User: The target is hamster C-reactive protein: QKDMSKTAFVFPKESANSYVSLEAQSKKTLKAFTVCLHIFTELSTTRSFSIFSYATKNSPNEILIFWSKDRGYAFGVGGPEVLFKASEIPEVPTHICASWESATGIAELWVDGKPKVRKILQKGYTVGTDASIILGQEQDSYGGGFDANQSLVGDIGDVNMWDIVLSPEQINTVCVGGTLDPSVLNWQALKYKVQGDVFIKPQLWP
The starting design is a 67-residue minibinder: DDDEDDEGLTKKERIRKKYLAQFKFFLDFMKKAGYSKEAQEELGRRFAEVYKDDIELIAELEAAAAQ

The two are predicted to dock like this:
Amino acid sequence: QKDMSKTAFVFPKESANSYVSLEAQSKKTLKAFTVCLHIFTELSTTRSFSIFSYATKNSPNEILIFWSKDRGYAFGVGGPEVLFKASEIPEVPTHICASWESATGIAELWVDGKPKVRKILQKGYTVGTDASIILGQEQDSYGGGFDANQSLVGDIGDVNMWDIVLSPEQINTVCVGGTLDPSVLNWQALKYKVQGDVFIKPQLWP
Amino acid sequence: DDDEDDEGLTKKERIRKKYLAQFKFFLDFMKKAGYSKEAQEELGRRFAEVYKDDIELIAELEAAAAQ
Repeated sequence: QKDMSKTAFVFPKESANSYVSLEAQSKKTLKAFTVCLHIFTELSTTRSFSIFSYATKNSPNEILIFWSKDRGYAFGVGGPEVLFKASEIPEVPTHICASWESATGIAELWVDGKPKVRKILQKGYTVGTDASIILGQEQDSYGGGFDANQSLVGDIGDVNMWDIVLSPEQINTVCVGGTLDPSVLNWQALKYKVQGDVFIKPQLWP
Repeated sequence: DDDEDDEGLTKKERIRKKYLAQFKFFLDFMKKAGYSKEAQEELGRRFAEVYKDDIELIAELEAAAAQ
């Protein structure tokens, strides 16, 4: 595992063969989670693409954060999705946190520390484990089923995941660079494998 | 939901506006949450380091920090 502080993964071109596979620190199922990351891309007005893909063997879209051109952020849990409307992801580094809670079904999306209107999906559901977690591609099958037309071109970093819903104060703490000991994915102690044309470079955000 | 401030701006102006707004937002958060003055100054140094070659932006960041 590696401390990825102040660095980002760079996906320089559209590809069906380039991705980063992440290994979760915990193998337990989830009744809540928060995923936060930075993303920097010029794709949002051009096409749709995957931001964060977490598959289990029976559920390729167990957790999905996906940019849907002309619609906004699609956030999926257990297959079903909700839409957080947006016309674009600005062509500057952007911070995103997505959270979900089983007890209520409440899904939240925070962009640059500011919340979108809450949505509801999958109340009572439990997110599975033994996940295949992939950056740069959307999974149509466990660990695979990639489509270059859904691949990321740009930079992604500060990918952290907790097994709780972070409060508004905690979201803003993460946004200003604070550490809250992520329990599922920890950018400061990341287990990952690179496939294809992916580079590690200094991050382009404060 | 709020793109009204970006309409009619050049790309350089949109980027500058976003970073100034972001800096002010995070600085206000830190002040309300009781972060030390040293932590607030470190946020300013992190922003200034990333944009060190943009003298106009740095001057605007410093002016915002003085509020």
Where do they meet?

Advisor: Binder helix 1 runs from the target's loop around Glu88 and Val92, past Asp112, to the target helix spanning Glu169 to Val176. Binder helix 2 covers the target's terminal Trp205 and Pro206. All structures and outcomes here come from a computational prediction, with nothing measured in a lab.

User: What does F29L/F47Y do?

Advisor: It ranks lower than the start, which remains the baseline. Binder Phe29 originally lies against target Glu169, Asn172, Thr173 and Val176, and binder Phe47 against target Pro206. The variant cannot be placed reliably, so its contacts are unknown, and either mutation could be responsible.

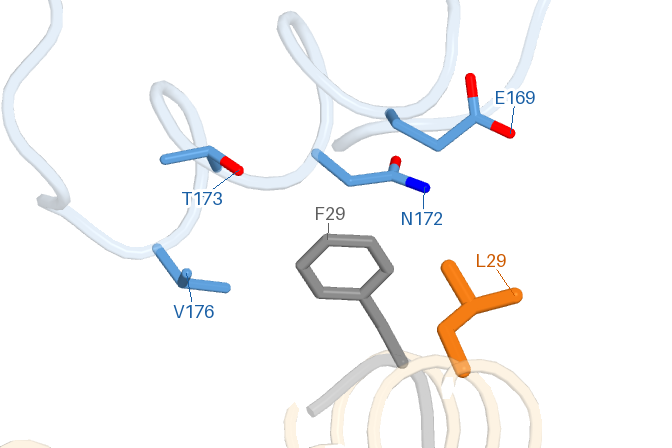
F29L is shown with the old side chain gray, the new one orange, and target Glu169, Asn172, Thr173 and Val176 blue. These views use one predicted model apiece and draw its polar contacts as dashes; the text goes by what most predictions agree on, which may be fewer bonds.

User: And Y19W/A33K?

Advisor: Predicted binding is about the same, so neither is kept. In helix 1, Trp19 extends tyrosine's contact with target Val92 to Pro93 and Pro206. Lys33 forms a salt bridge with target Glu169, which alanine only grazes, but binder Phe29 loses that neighbor, perhaps offsetting the gains.

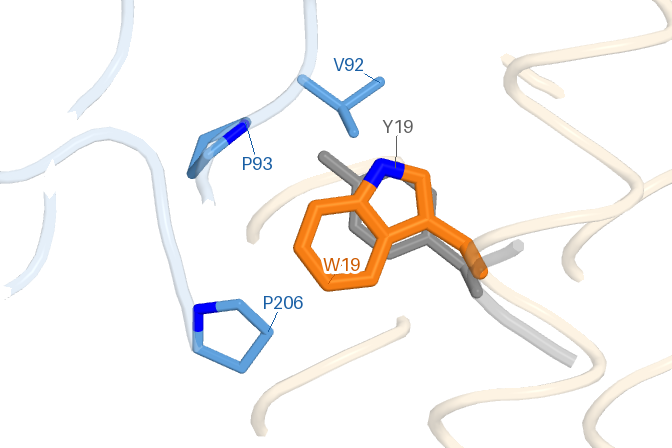
Y19W is shown with target Val92, Pro93 and Pro206.

User: What about F25Y/E56I?

Advisor: The ranking hardly moves, and the baseline stays. Binder Tyr25 rests on target Gly113 and Lys114 as phenylalanine does, adding a hydrogen bond to the Gly113 backbone without evident benefit. Position 56 in helix 2 has no lasting target contact either way.

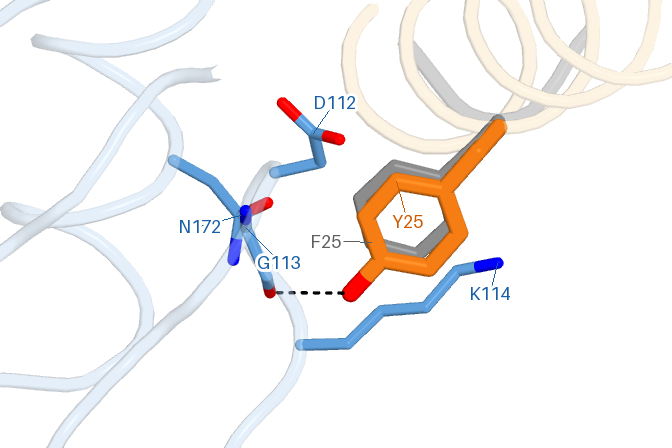
F25Y is shown with target Asp112, Gly113, Lys114 and Asn172.

User: How does F29L/Y35N fare?

Advisor: It is expected to be a weaker binder and is dropped. It replaces both the Phe29 ring and the binder's loop residue Tyr35, which brushes target Thr173 and Val176, and no dependable placement emerges. Two setbacks sharing F29L suggest that leucine covers the target helix less well.

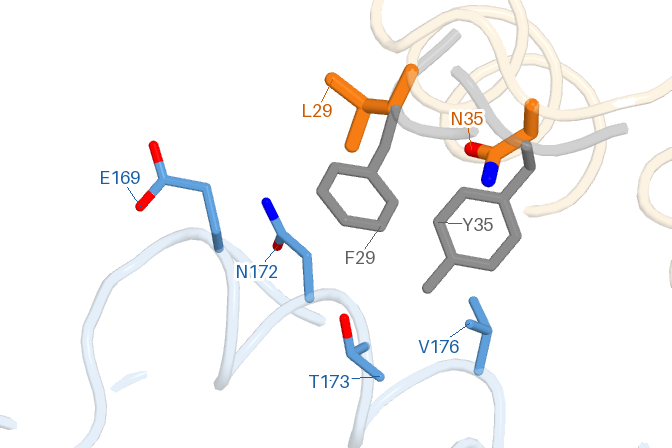
F29L/Y35N is shown with target Glu169, Asn172, Thr173 and Val176.

User: And K11R/F29S?

Advisor: This variant ranks far lower, with its binding position uncertain. Arginine retains the charge that binder Lys11 pairs with target Glu91, whereas serine removes most of the packing surface at binder position 29. That makes F29S the likelier cause, though it is not isolated.

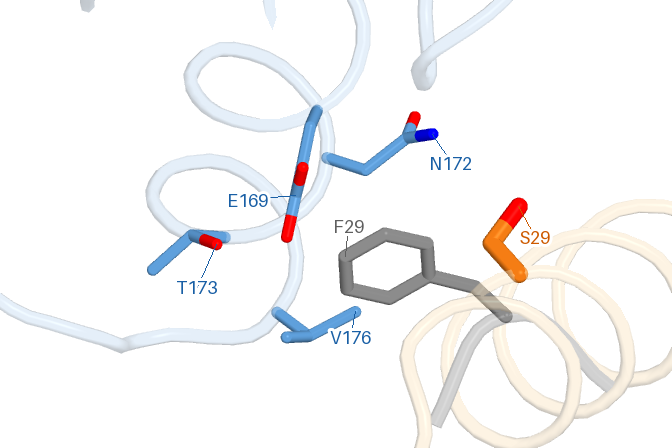
F29S is shown with target Glu169, Asn172, Thr173 and Val176.

User: What happens with A33N/Y35L?

Advisor: The pair is predicted to diminish binding and is set aside. In the baseline, binder Ala33 only skims target Glu169, and binder Tyr35 skims target Thr173 and Val176. With no trustworthy pose for the variant, these light contacts leave the drop unexplained.

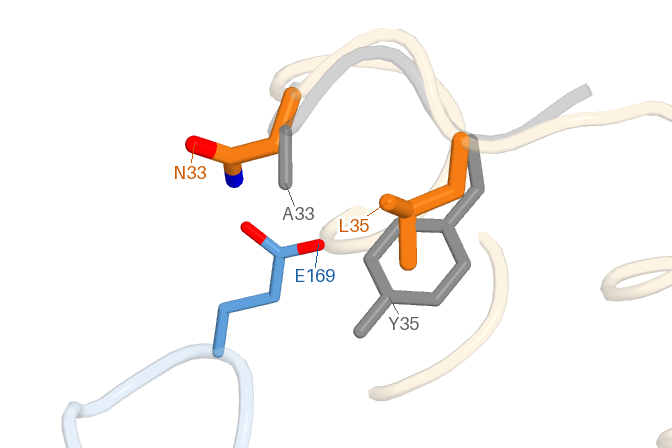
A33N/Y35L is shown with target Glu169, the old binder overlaid on the new pose.

User: And Q22Y/R46I?

Advisor: A much weaker binder is expected, so the start stays the baseline. Binder Gln22 originally hydrogen-bonds to target Asp112, while binder Arg46 bonds to the target's Val176 backbone and leans on its Pro206. Isoleucine's side chain cannot hydrogen-bond and tyrosine may be too bulky, but the new arrangement is too uncertain to check either idea.

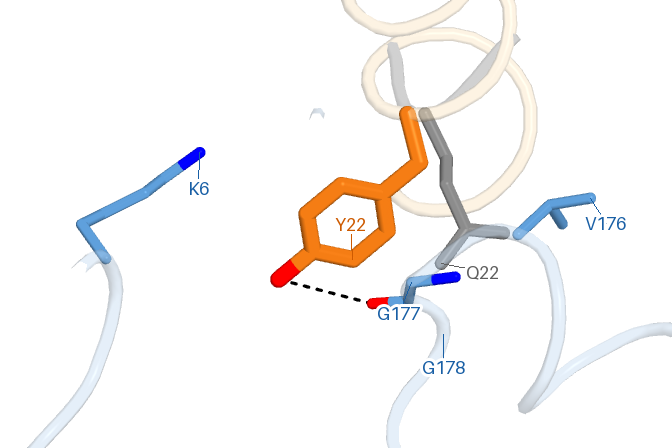
Q22Y is shown with target Lys6, Val176, Gly177 and Gly178, the old binder overlaid on the new pose.

User: What does R14K/F47W do?

Advisor: It ranks about level and is not adopted. Binder Lys14 loses arginine's salt bridge to target Glu88, while binder Trp47 still sits against target Pro206. Binder Asp1 picks up contacts with target Lys85, Ala86 and Lys116, possibly compensating.

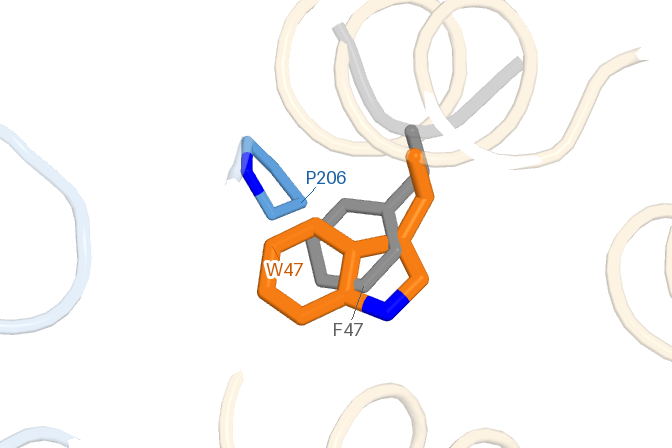
F47W is shown with target Pro206.

User: How about F47Y/D54L?

Advisor: This pair is predicted to boost binding and becomes the baseline. In helix 2, Tyr47 keeps a ring against target Pro206, and Leu54 lightly touches target Pro93, where aspartate has no stable contact. Binder Phe26 and Leu43 gain packing on target Gly113 and Val176, respectively. Removing a charge near nonpolar surface may help, but neither mutation is tested alone.

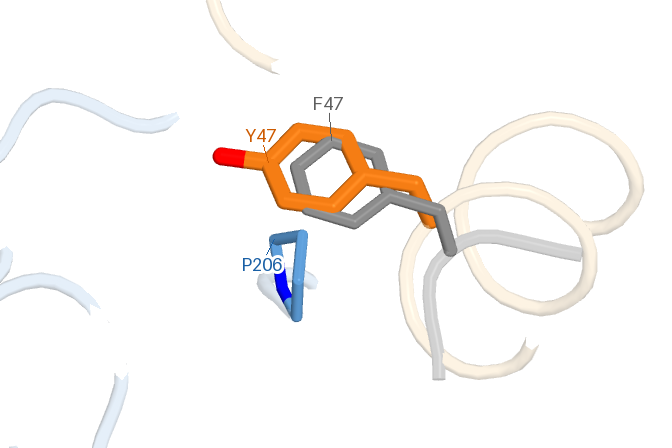
F47Y is shown with target Pro206.

User: And F26Q/L61E?

Advisor: It ranks higher, and both mutations carry forward. Binder Phe26 contacts target Asp112, Gly113, Cys175 and Val176, while Gln26 keeps only Val176. Binder position 61 has no steady contact before or after. Elsewhere, binder Tyr19 reaches target Pro93 and hydrogen-bonds to the backbone of target Leu204, a residue binder Val50 now also touches. Losing the ring may let the helices settle differently.

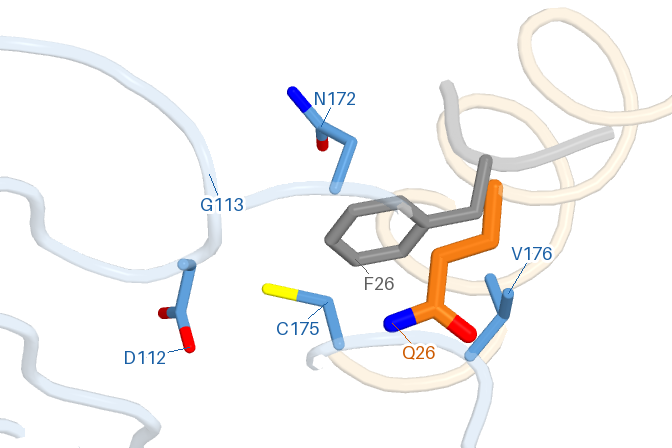
F26Q is shown with target Asp112, Gly113, Asn172, Cys175 and Val176.

User: What comes of Y19L/I58V?

Advisor: It is expected to be a stronger binder and is the new baseline. Binder Leu19 trades tyrosine's contacts with target Pro93 and Leu204 for nonpolar packing on Val92. Binder Gln22 gains hydrogen bonds to target Asp112 and the Pro93 backbone, although binder Arg46 loses its bond to target Val176. The smaller leucine may make room for Gln22. Binder position 58 stays off the target, but could contribute indirectly.

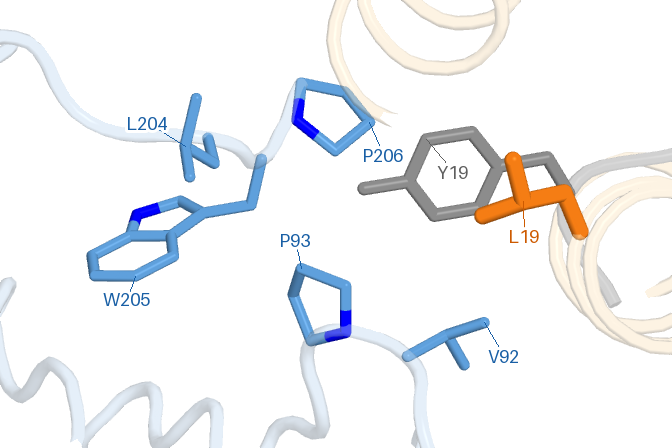
Y19L is shown with target Val92, Pro93, Leu204, Trp205 and Pro206.

User: And K18R/Q22R?

Advisor: That ranks lower and is discarded. Binder Arg18 keeps lysine's contacts with target Glu88 and Val92 and adds Pro90. Binder Arg22 replaces glutamine's hydrogen bond to target Asp112 with a salt bridge. However, binder Leu19 comes off target Val92, suggesting that the larger side chains disturb nearby packing.

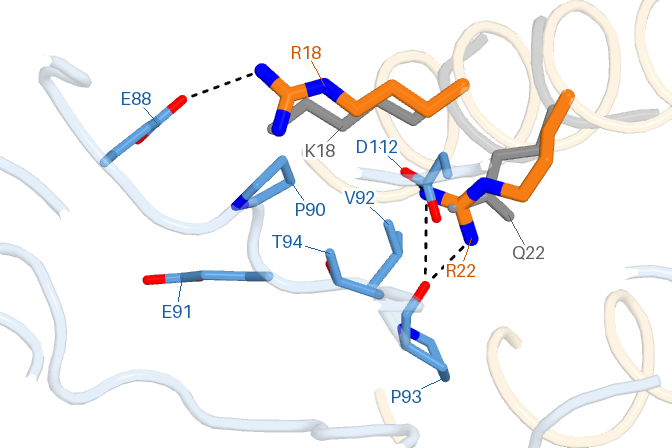
K18R/Q22R is shown with target Glu88, Pro90, Glu91, Val92, Pro93, Thr94 and Asp112.

User: What about Q22R/D53N?

Advisor: It is predicted to diminish binding, so the baseline holds. Binder Arg22 again pairs with target Asp112, and binder Asn53 loses aspartate's faint touch on target Leu204. Binder Leu19 and Tyr35 leave target Val92 and Val176, respectively. The repeat suggests that arginine fits less well than glutamine despite its complementary charge.

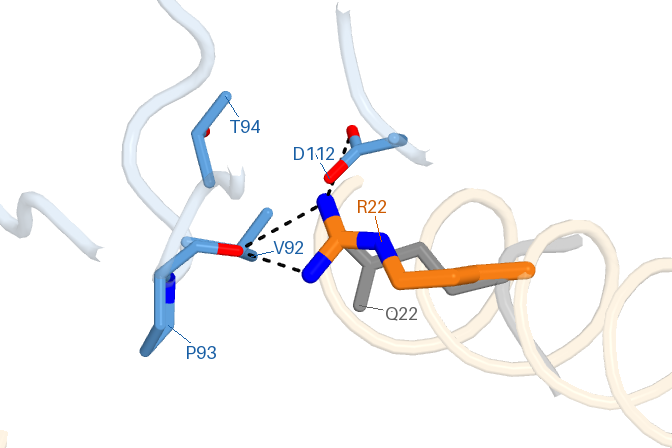
Q22R is shown with target Val92, Pro93, Thr94 and Asp112.

User: And Q26L/L57Y?

Advisor: It ranks far lower and is not kept. Binder Leu26 touches target Cys175 as well as Val176, and binder Tyr57 packs against target Phe40, which leucine only grazes. Meanwhile, binder Leu19 loses target Val92, and binder Asp6 nears the like-charged target Glu88. The added packing may shift the binder unfavorably, though the contacts do not fully explain so large a drop.

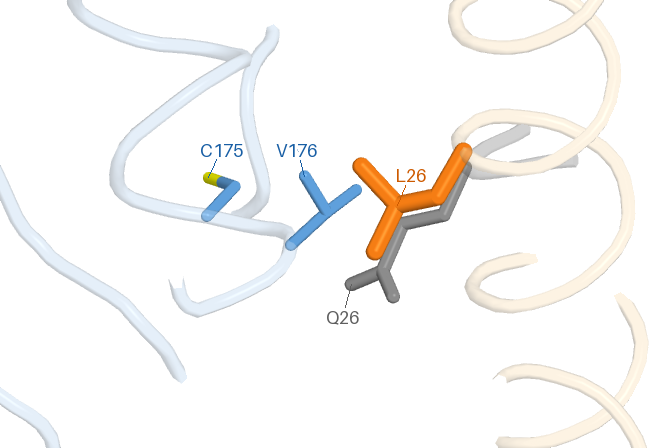
Q26L is shown with target Cys175 and Val176.

User: Which design ranks highest overall?

Advisor: The one carrying Y19L/F26Q/F47Y/D54L/I58V/L61E ranks far above the start, with a confidently predicted interface: DDDEDDEGLTKKERIRKKLLAQFKFQLDFMKKAGYSKEAQEELGRRYAEVYKDLIELVAEEEAAAAQ

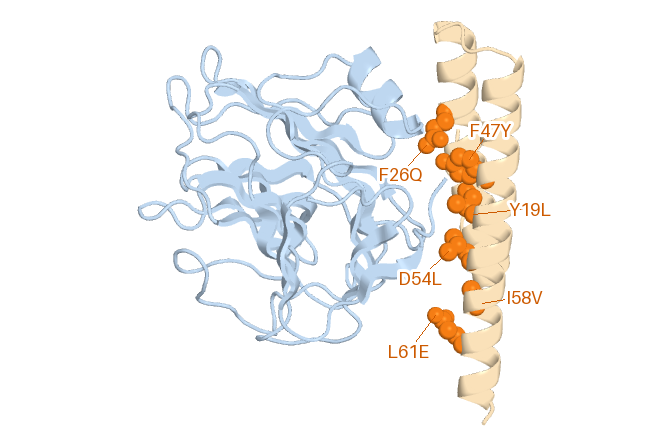
The final complex has the target pale blue, the binder pale orange, and side chains that differ from the start as orange spheres.

User: What does this target want from a binder?

Advisor: Along binder helix 1, the predictions favor aliphatic Ile15 and Leu19 on target Val92, positive Lys18 beside target Glu88, and neutral Gln22 hydrogen-bonding to target Pro93 and Asp112. They also favor an aromatic residue at 25 over target Gly113 and Lys114, polar Gln26 beside target Val176, and the Phe29 ring against the target helix.

In binder helix 2, Arg46, an aromatic residue at 47 and Val50 cover the target's Leu204 to Pro206, while nonpolar Leu54 meets target Phe40 and Leu204.

The predictions argue against shrinking binder Phe29 or enlarging Gln22 and, more tentatively, against replacing Tyr35 or Arg46, or combining Leu26 with Tyr57. Because the mutations come in pairs, each single-position preference is an inference.